Mutating an antibody against RNA polymerase subunit Rpo5

The target was DNA-directed RNA polymerase subunit Rpo5: MTKKFDVLTHDLVPNHILLTEEETQELLKRYSITRGQLPKIKSSDVVVKQIGAKPGDVLKIIRRSLTAGKAVAYRLVID

The starting antibody Fv, with its heavy (H:) and light (L:) chains each numbered sequentially, was: VH: QVQLQQSGAELVKPGASVKLSCKASGYTFTSYEYNWVRQRPEQGLEWIGWIYPRNGQTQYNEKFKGKATLTTDTSSSTAYMQLSRLTSEDSAVYFCARELAVSGFAYWGQGTLVTVSA VL: DIVMTQSPATLSVTPGDRVSLSCRASQSIGDDLHWYQQKSHESPRLLIKYASELVSGIPSRFSGSGSGSDFTLSINSVEPEDVGVYYCQNDYDDPDTFGAGTKLELK

The two are predicted to dock like this:
């Protein structure tokens, strides 16, 4: 199988980073929001299951693209 | 308690390769990006690249492409960096660091000294 | 790549002095700027994140300011234990580049 060297048409897969409780509280304080005000992701989501995140956990999602650079989003895991 | 424990000092000859390790403890290994940073004697910090253990995805500083190769072993919660075709310019302390999810490298290994000598 | 330029290269001070260390980014990076302290023979230590947020456990004499492309780390009353090299780091885009550092030393 020939290696695929043309990456100009593809972005990196988003990395999902699990926050600790301390990191979550720092995030909420930084933006002056509550946990419930975060956008949501389901605990049934494949990535959530793979990283072992549970309802109540907060994820940092890092999307990197050749054209838009680095973009960061945060999501609360829910049932 | 988050800890990053790095492998011991290496003394190697020019042209050789070396594989450095960074063992993580106190948290879920696959949920974080692991960064590597070089510091040559009396010089500043140089970012080498990161690896995300879940899928092995990496990004390298262009300066280090072809020199450094990042891998992980999830069963041992260990990140690795292989340095190839060593020259005296590669003599340095190499750190692993974990990015805080809210940002910044809050957790650093103790560093591994690599000395390349004929 | 975003280039981080720090000045001065070396700063010689007396305990009790108020000092300011400069970091400039080659483009606007918002507040995606972190400061580290590295003492001799130690790993770097995160001091300030997001330009101005003091990390838990860091003495309150440290503060950070700035946004966009111009950033300052301030120490309002230097202690002997503050000797070391201070680095700024961009976190706006990869690569997460560091400045060359400012060495803080006692007179």
């Amino acid at each position: 199988m020939t290696k695929k060297f043309d990456v100009l048409t593809h972005d990196l897969v988003p990395n999902h980073i699990l926050l600790t409780e301390e990191e979550t509280q720092e995030l909420l304080k930084r933006y002056s929001i509550t946990r419930g005000q975060l956008p949501k992701i389901k605990s049934s989501d494949v990535v959530v299951k793979q990283i072992g995140a549970k309802p109540g956990d907060v994820l940092k999602i890092i999307r990197r693209s050749l054209t838009a650079g680095k973009a960061v989003a945060y999501r609360l895991v829910i049932d | 308690q988050v800890q990053l424990q790095q492998s011991g000092a290496e003394l190697v000859k020019p042209g050789a390769s070396v594989k450095l390790s960074c063992k993580a403890s106190g948290y879920t290994f696959t949920s974080y990006e692991y960064n590597w940073v070089r510091q040559r004697p009396e010089q500043g910090l140089e970012w080498i690249g990161w690896i995300y253990p879940r899928n092995g995805q990496t990004q390298y500083n262009e300066k280090f492409k072809g020199k450094a190769t990042l891998t992980t072993d999830t069963s041992s919660s260990t990140a690795y960096m292989q340095l190839s075709r060593l020259t005296s310019e590669d003599s340095a302390v190499y750190f692993c660091a974990r990015e805080l999810a809210v940002s910044g490298f809050a957790y650093w290994g103790q560093g591994t000294l690599v000395t390349v000598s004929a | 790549d975003i280039v981080m330029t720090q000045s001065p290269a070396t700063l010689s001070v007396t305990p009790g002095d108020r000092v300011s260390l400069s970091c400039r980014a080659s483009q606007s990076i918002g507040d995606d700027l972190h400061w580290y302290q590295q003492k001799s023979h130690e790993s770097p230590r995160l001091l300030i994140k997001y330009a101005s947020e003091l990390v838990s456990g860091i003495p309150s004499r440290f503060s950070g300011s700035g946004s966009g492309s111009d950033f300052t780390l301030s120490i309002n009353s230097v202690e002997p234990e503050d000797v070391g090299v201070y680095y700024c780091q961009n976190d706006y885009d990869d690569p997460d580049t560091f400045g060359a550092g400012t060495k803080l030393e006692l007179k």

All structures and binding effects here were computed, and none has been tested experimentally.

The first candidate was H:Y52N/H:S103M. H:Tyr52, in CDR-H2, lay against the target's Asn15 and His16 and hydrogen-bonded to the His16 backbone, while H:Ser103, in CDR-H3, had no consistent partner. The variant was expected to bind much more weakly than the starting design, the initial baseline. It could not be placed reliably on the target. Losing the aromatic ring may have mattered, but the two mutations could not be separated.

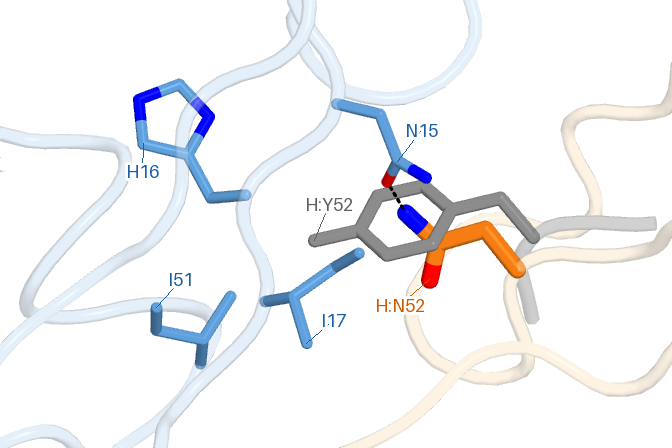
H:Y52N near the target's Asn15, His16 and Ile17, with the old side chain gray, the new one orange and target residues blue. Throughout, dashed lines are the polar contacts of just the one model drawn; only those that persist from model to model count as bonds in the text.

H:V102I changed a CDR-H3 valine that rested on the target's Leu19 and Glu23. It was predicted to keep about the baseline's affinity. Isoleucine also reached Glu26, Leu27 and Tyr74, so there seemed to be room for an extra carbon but little reward for it. Valine stayed.

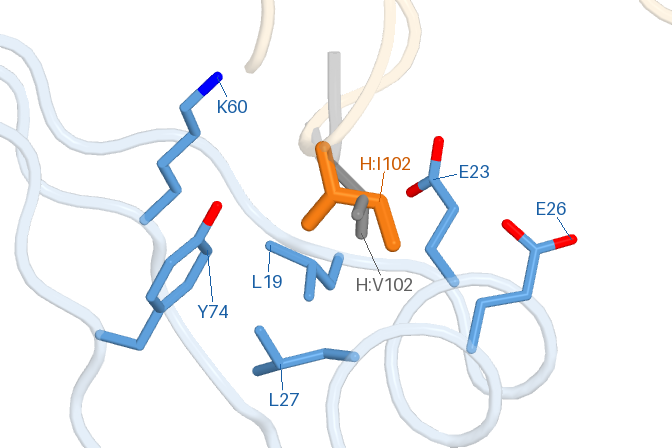
H:V102I among the target's Leu19, Glu23, Glu26, Leu27 and Tyr74.

Next came L:D93Y, at a CDR-L3 aspartate hydrogen-bonded to the backbone of the target's Lys70. Versus the baseline, it bound worse in the prediction. Tyrosine leaned on Gly69 and gave up that bond. Although neighboring L:Tyr92 gained a backbone bond to Lys70, this target loop apparently suited the small hydrogen-bond acceptor better than a ring.

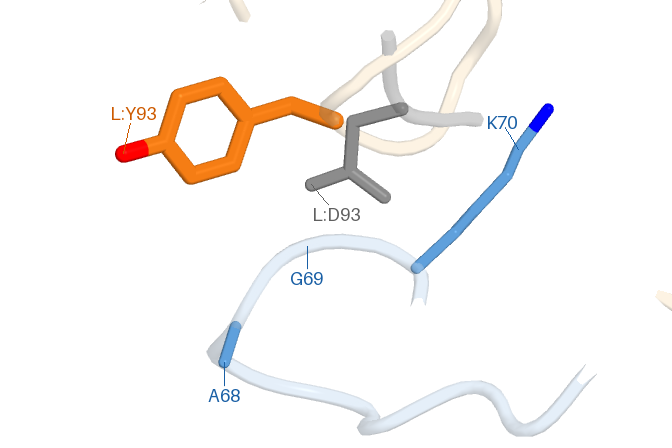
L:D93Y beside the target's Ala68, Gly69 and Lys70.

L:D91T replaced another CDR-L3 aspartate, which held the target's Lys70 through both a salt bridge and its own backbone. The computed effect on binding was roughly neutral. Threonine kept only the backbone bond. The salt bridge may have been dispensable because L:Asp94 and L:Asp96 also paired with that lysine. The baseline was unchanged.

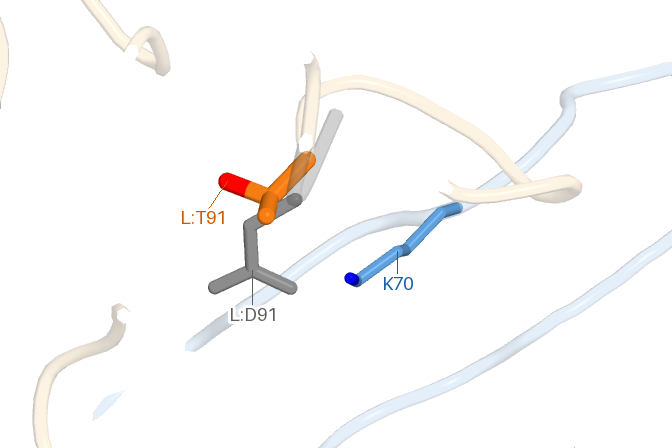
L:D91T next to the target's Lys70.

In L:Y50P/L:D94L, the original CDR-L2 tyrosine lay against the target's Arg30, and the CDR-L3 aspartate formed salt bridges with Arg64 and Lys70. One would have expected this variant to bind far more weakly than the baseline. No dependable binding arrangement emerged. Proline could have distorted its loop, and leucine could not balance positive charges, so either might have been responsible.

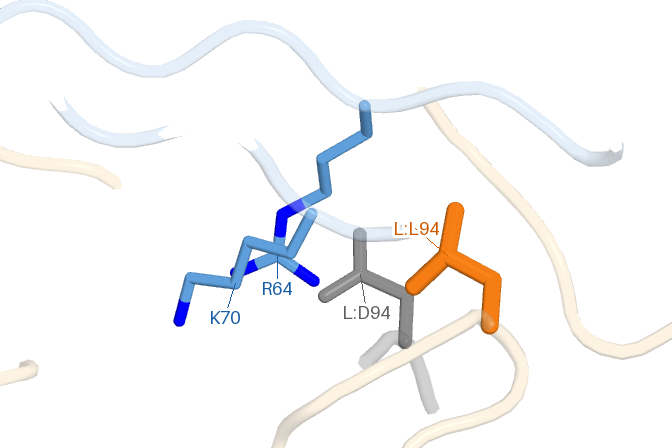
L:D94L near the target's Arg64 and Lys70.

H:S31N lengthened a CDR-H1 serine that only grazed the target's His16, Ile17, Leu18 and Ile51. It was predicted to gain affinity and became the baseline. Asparagine settled against Ile17 and Leu18 and hydrogen-bonded to the Leu18 backbone, while H:Tyr32 lost its own bond there. The longer amide probably reached this target strand more comfortably than serine could.

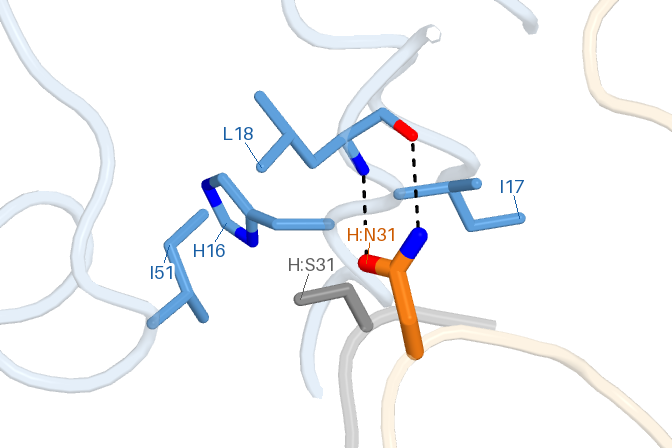
H:S31N alongside the target's His16, Ile17, Leu18 and Ile51.

The following candidate was H:E33Q/H:Q57D/L:D93G. H:Glu33, in CDR-H1, hydrogen-bonded to the target's Asn15 and paired with Arg64. H:Gln57, in CDR-H2, touched Leu12 and Val13 and bonded to Asn15 and the Val13 backbone, while L:Asp93 touched Gly69 and held the Lys70 backbone. Versus the baseline, the variant was modeled to bind about equally well, and it was not kept.

The antibody shifted on the target. H:Gln33 met Ile17, H:Asp57 retained the Asn15 bond, and L:Gly93 scarcely reached Lys70. New contacts from H:Asn31 and H:Tyr32 to Thr20 may have helped offset the losses.

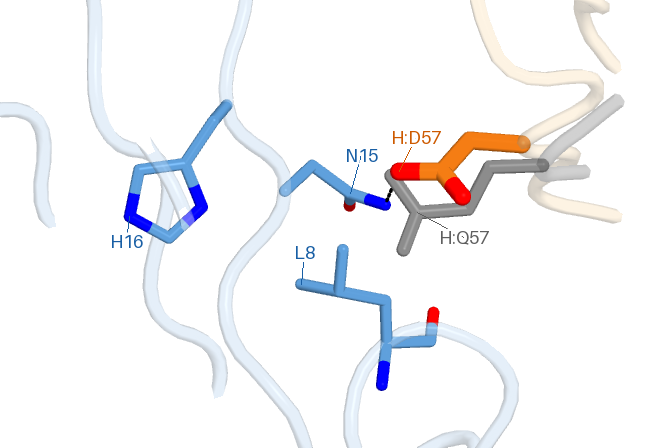
H:Q57D near the target's Leu8, Asn15 and His16, with the old binder overlaid on the new pose.

H:N31S/H:Q57D/L:D93G repeated two of those mutations and restored serine in place of the asparagine that held the target's Ile17 and Leu18. The predicted effect on binding was a large reduction. All three new residues merely brushed the target. Surrendering hydrogen bonds at several sites, without a compensating shift, was the likely cause.

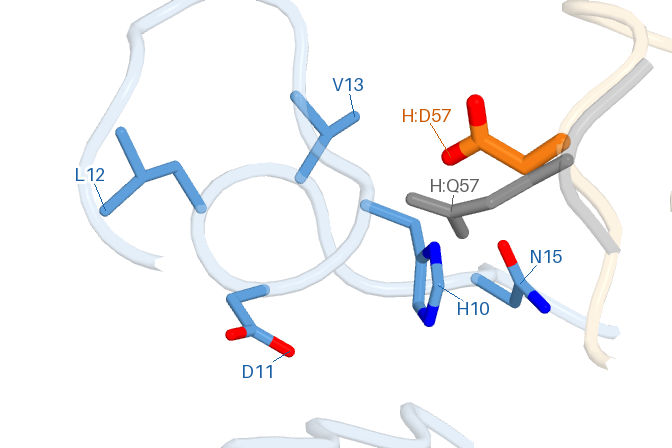
H:Q57D in the triple mutant, near the target's Leu12, Val13 and Asn15.

H:Q57D was then tried alone, replacing the glutamine that reached the target's Leu12, Val13 and Asn15. It was expected to bind more weakly than the baseline. Aspartate made only glancing contact with Leu12 and Val13 and formed neither hydrogen bond. In this pose it seemed too short, and it lacked glutamine's ability to donate a bond to a backbone carbonyl.

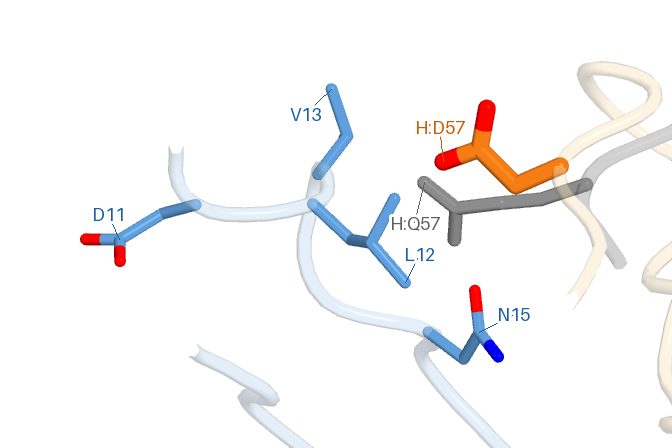
H:Q57D alone, beside the target's Asp11, Leu12, Val13 and Asn15.

H:L100I/L:Y50R altered a CDR-H3 leucine that by now hardly touched the target's Glu23 and Lys60, along with the tyrosine lying on Arg30. The pair was predicted to lose affinity. H:Ile100 remained marginal, while L:Arg50 put a positive charge beside Arg30. Repulsion was a plausible explanation, though neither mutation was tried alone.

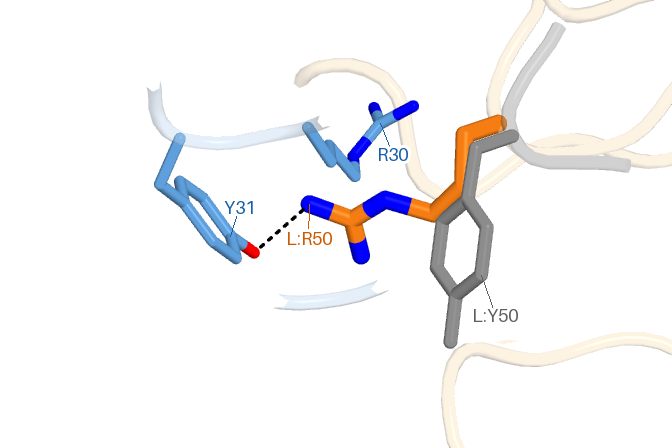
L:Y50R next to the target's Arg30 and Tyr31.

H:E33Q/H:L100S/H:Y107A changed the glutamate bound to the target's Asn15 and Arg64, the leucine skimming Glu23 and Lys60, and a CDR-H3 tyrosine with no lasting target contact. Versus the baseline, it bound better in the model, and all three mutations were carried forward.

The antibody shifted again. H:Gln33 lay against Ile17 and H:Ser100 against Glu23, while H:Ala107 stayed clear of the target. H:Asn31 gained Thr20, and H:Tyr52 moved from Asn15 to Ile17. Both shifted candidates carried H:E33Q, hinting that giving up the Arg64 salt bridge allowed the move, but no single mutation could be credited with the gain.

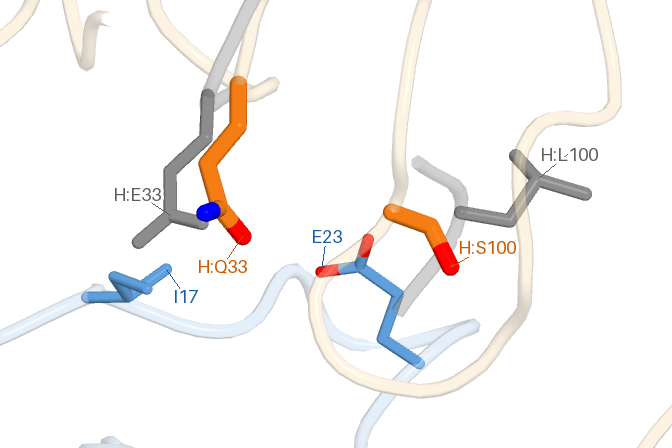
H:E33Q and H:L100S by the target's Ile17 and Glu23, with the old binder overlaid on the new pose.

L:D94E lengthened the aspartate that bridged the target's Arg64 and Lys70. Its computed effect on binding was an improvement, making it the new baseline. Glutamate kept the Arg64 salt bridge and now simply rested against Lys70, while H:Gln59 lost a hydrogen bond to Arg64. The longer acid may have met the arginine at a better angle, though the contacts alone did not explain the gain.

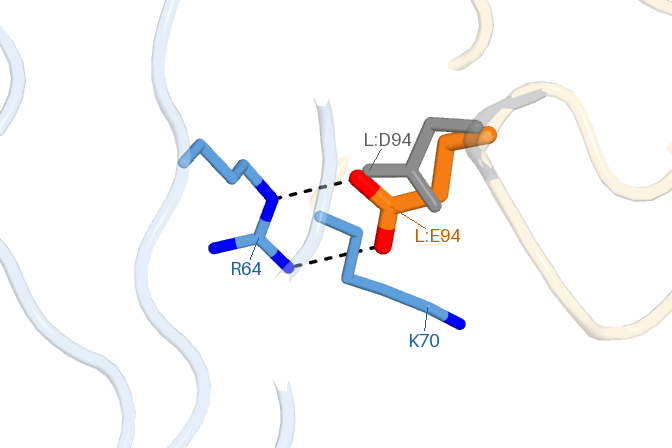
L:D94E with the target's Arg64 and Lys70.

Then came H:R54I/L:Y92W/L:D93L. H:Arg54, in CDR-H2, lay on the target's Leu18 and Ile51, L:Tyr92 just brushed Lys70, and L:Asp93 touched Gly69 and held the Lys70 backbone. This variant was expected to bind far more weakly than the baseline. H:Ile54 kept only Ile51, L:Trp92 added no real contact, and L:Leu93 touched Gly69 without the hydrogen bond. That last change echoed L:D93Y, although the shorter reach of H:Ile54 may also have contributed.

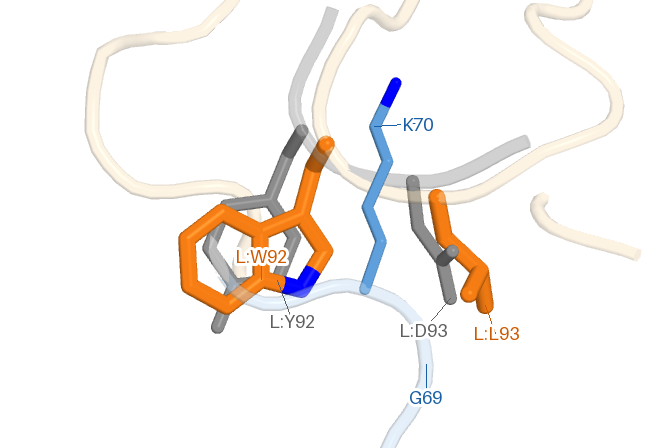
L:D93L and L:Y92W near the target's Gly69 and Lys70.

H:Q57D/H:A106D revisited the CDR-H2 glutamine, which in the shifted pose bonded to the target's Asn15 and the His16 backbone, and changed a CDR-H3 alanine with no regular target partner. The pair was predicted to gain affinity and became the baseline. H:Asp57 kept only its Asn15 bond, and H:Asp106 made no stable contact, so the interface offered no clear explanation. Since H:Q57D alone had been unfavorable earlier, the new pose or an indirect effect of H:Asp106 may have made the difference.

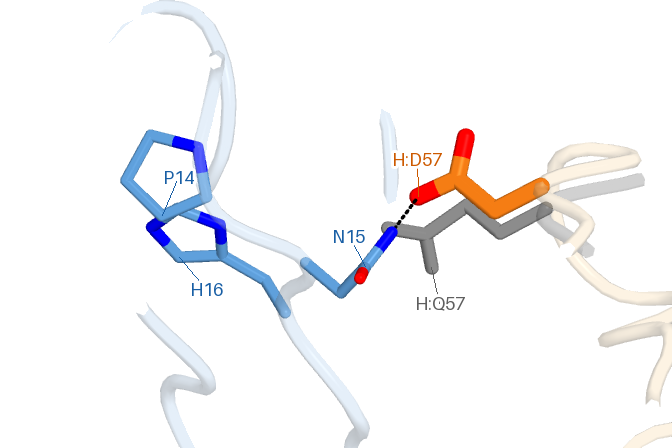
H:Q57D beside the target's Pro14, Asn15 and His16.

In H:Y52G/H:V102L/L:E94V, the original tyrosine touched the target's Ile17 and bonded to the Leu18 backbone. The valine sat among Leu19, Glu23, Glu26 and Leu27 with a backbone bond to Arg30, and the glutamate paired with Arg64. Versus the baseline, predicted binding was far worse. H:Gly52 lost its grip, H:Leu102 let go of Leu19 and moved its backbone bond to Glu23, and L:Val94 touched Arg64 without balancing its charge. Any of these could have been costly.

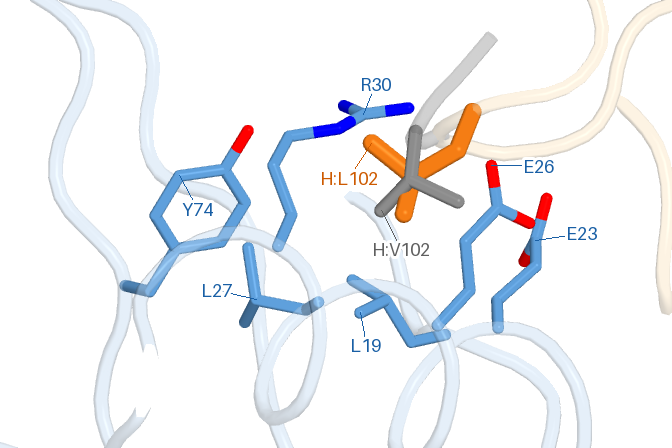
H:V102L among the target's Leu19, Glu23, Glu26, Leu27 and Arg30.

H:N31Y/H:Y52R/L:Y92D replaced the asparagine on the target's Thr20, the tyrosine on Ile17 and Leu18, and the tyrosine at the fringe of Lys70. The modeled effect on binding was a large reduction. The complex was too uncertain for contacts to be assigned. Added bulk at H:31 or a charge near the hydrophobic Ile17 might have disturbed the fit.

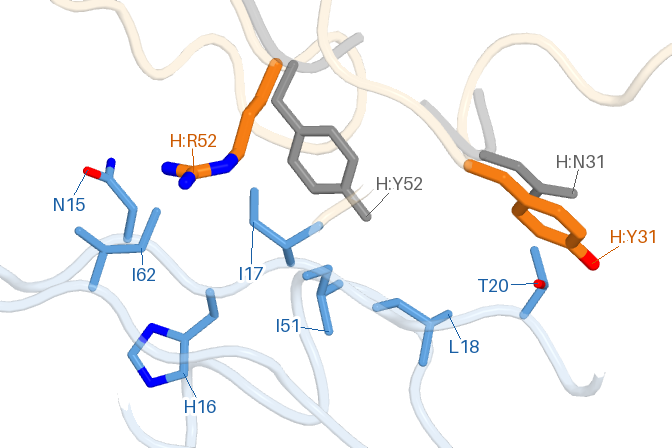
H:N31Y and H:Y52R near the target's Asn15, Ile17, Leu18 and Thr20, with the variant overlaid on the earlier design's pose.

H:Y52H changed only the tyrosine that touched the target's Ile17 and bonded to the Leu18 backbone. It was expected to bind more weakly than the baseline. Histidine still lay on Ile17 but lost the hydrogen bond, and H:Gln33 slipped off Ile17. A smaller ring apparently could not match tyrosine's reach, consistent with the poor showing of every candidate that replaced it.

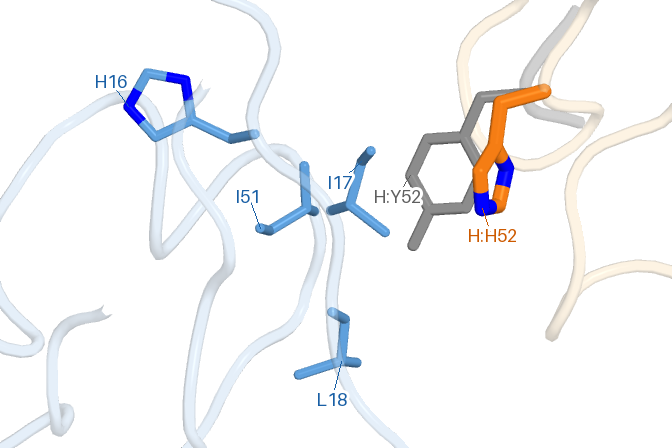
H:Y52H alongside the target's His16, Ile17, Leu18 and Ile51.

The best design overall carried H:S31N/H:E33Q/H:Q57D/H:L100S/H:A106D/H:Y107A/L:D94E. It had a confidently modeled interface and was predicted to bind far better than the starting antibody.

Its sequence was: VH: QVQLQQSGAELVKPGASVKLSCKASGYTFTNYQYNWVRQRPEQGLEWIGWIYPRNGDTQYNEKFKGKATLTTDTSSSTAYMQLSRLTSEDSAVYFCARESAVSGFDAWGQGTLVTVSA VL: DIVMTQSPATLSVTPGDRVSLSCRASQSIGDDLHWYQQKSHESPRLLIKYASELVSGIPSRFSGSGSGSDFTLSINSVEPEDVGVYYCQNDYDEPDTFGAGTKLELK

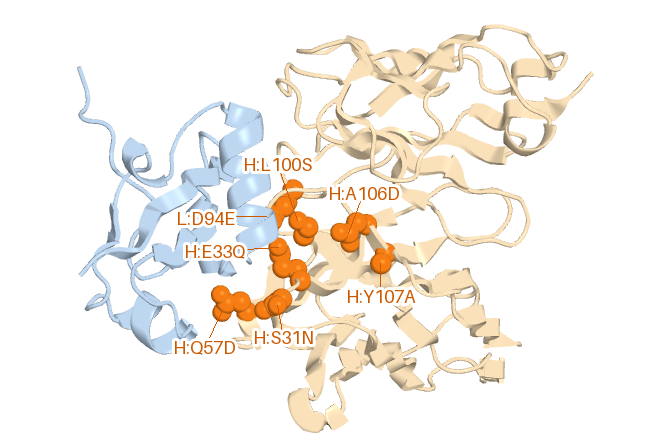
The final complex, with the target pale blue, the binder pale orange and side chains that differ from the start shown as orange spheres.

Along the target's stretch from Asn15 to Thr20, the predictions favored side chains that combine packing with hydrogen bonding, above all H:Tyr52 and also H:Asn31. H:Gln33, H:Trp50 and H:Arg54 completed that surface, while the preference at H:57 seemed to depend on the surrounding design. Around the target's Leu19 and the helix bearing Glu23 and Leu27, they favored a compact CDR-H3, with H:Ser100 and the H:Ala101 backbone making hydrogen bonds and valine or isoleucine packing at H:102.

For the target's basic residues, the favored partners were mostly light-chain acids: glutamate at L:94 for Arg64, aspartate at L:93 for the Lys70 backbone, and L:Glu53 beside L:Tyr50 for Arg30. Not every salt bridge was needed, as L:91 tolerated threonine. The predictions argued against replacing H:Tyr52 or putting bulky hydrophobic residues at L:93. Less firmly, since these changes came only in combinations, they also disfavored removing the charge at L:94 or placing a positive charge at L:50 next to Arg30.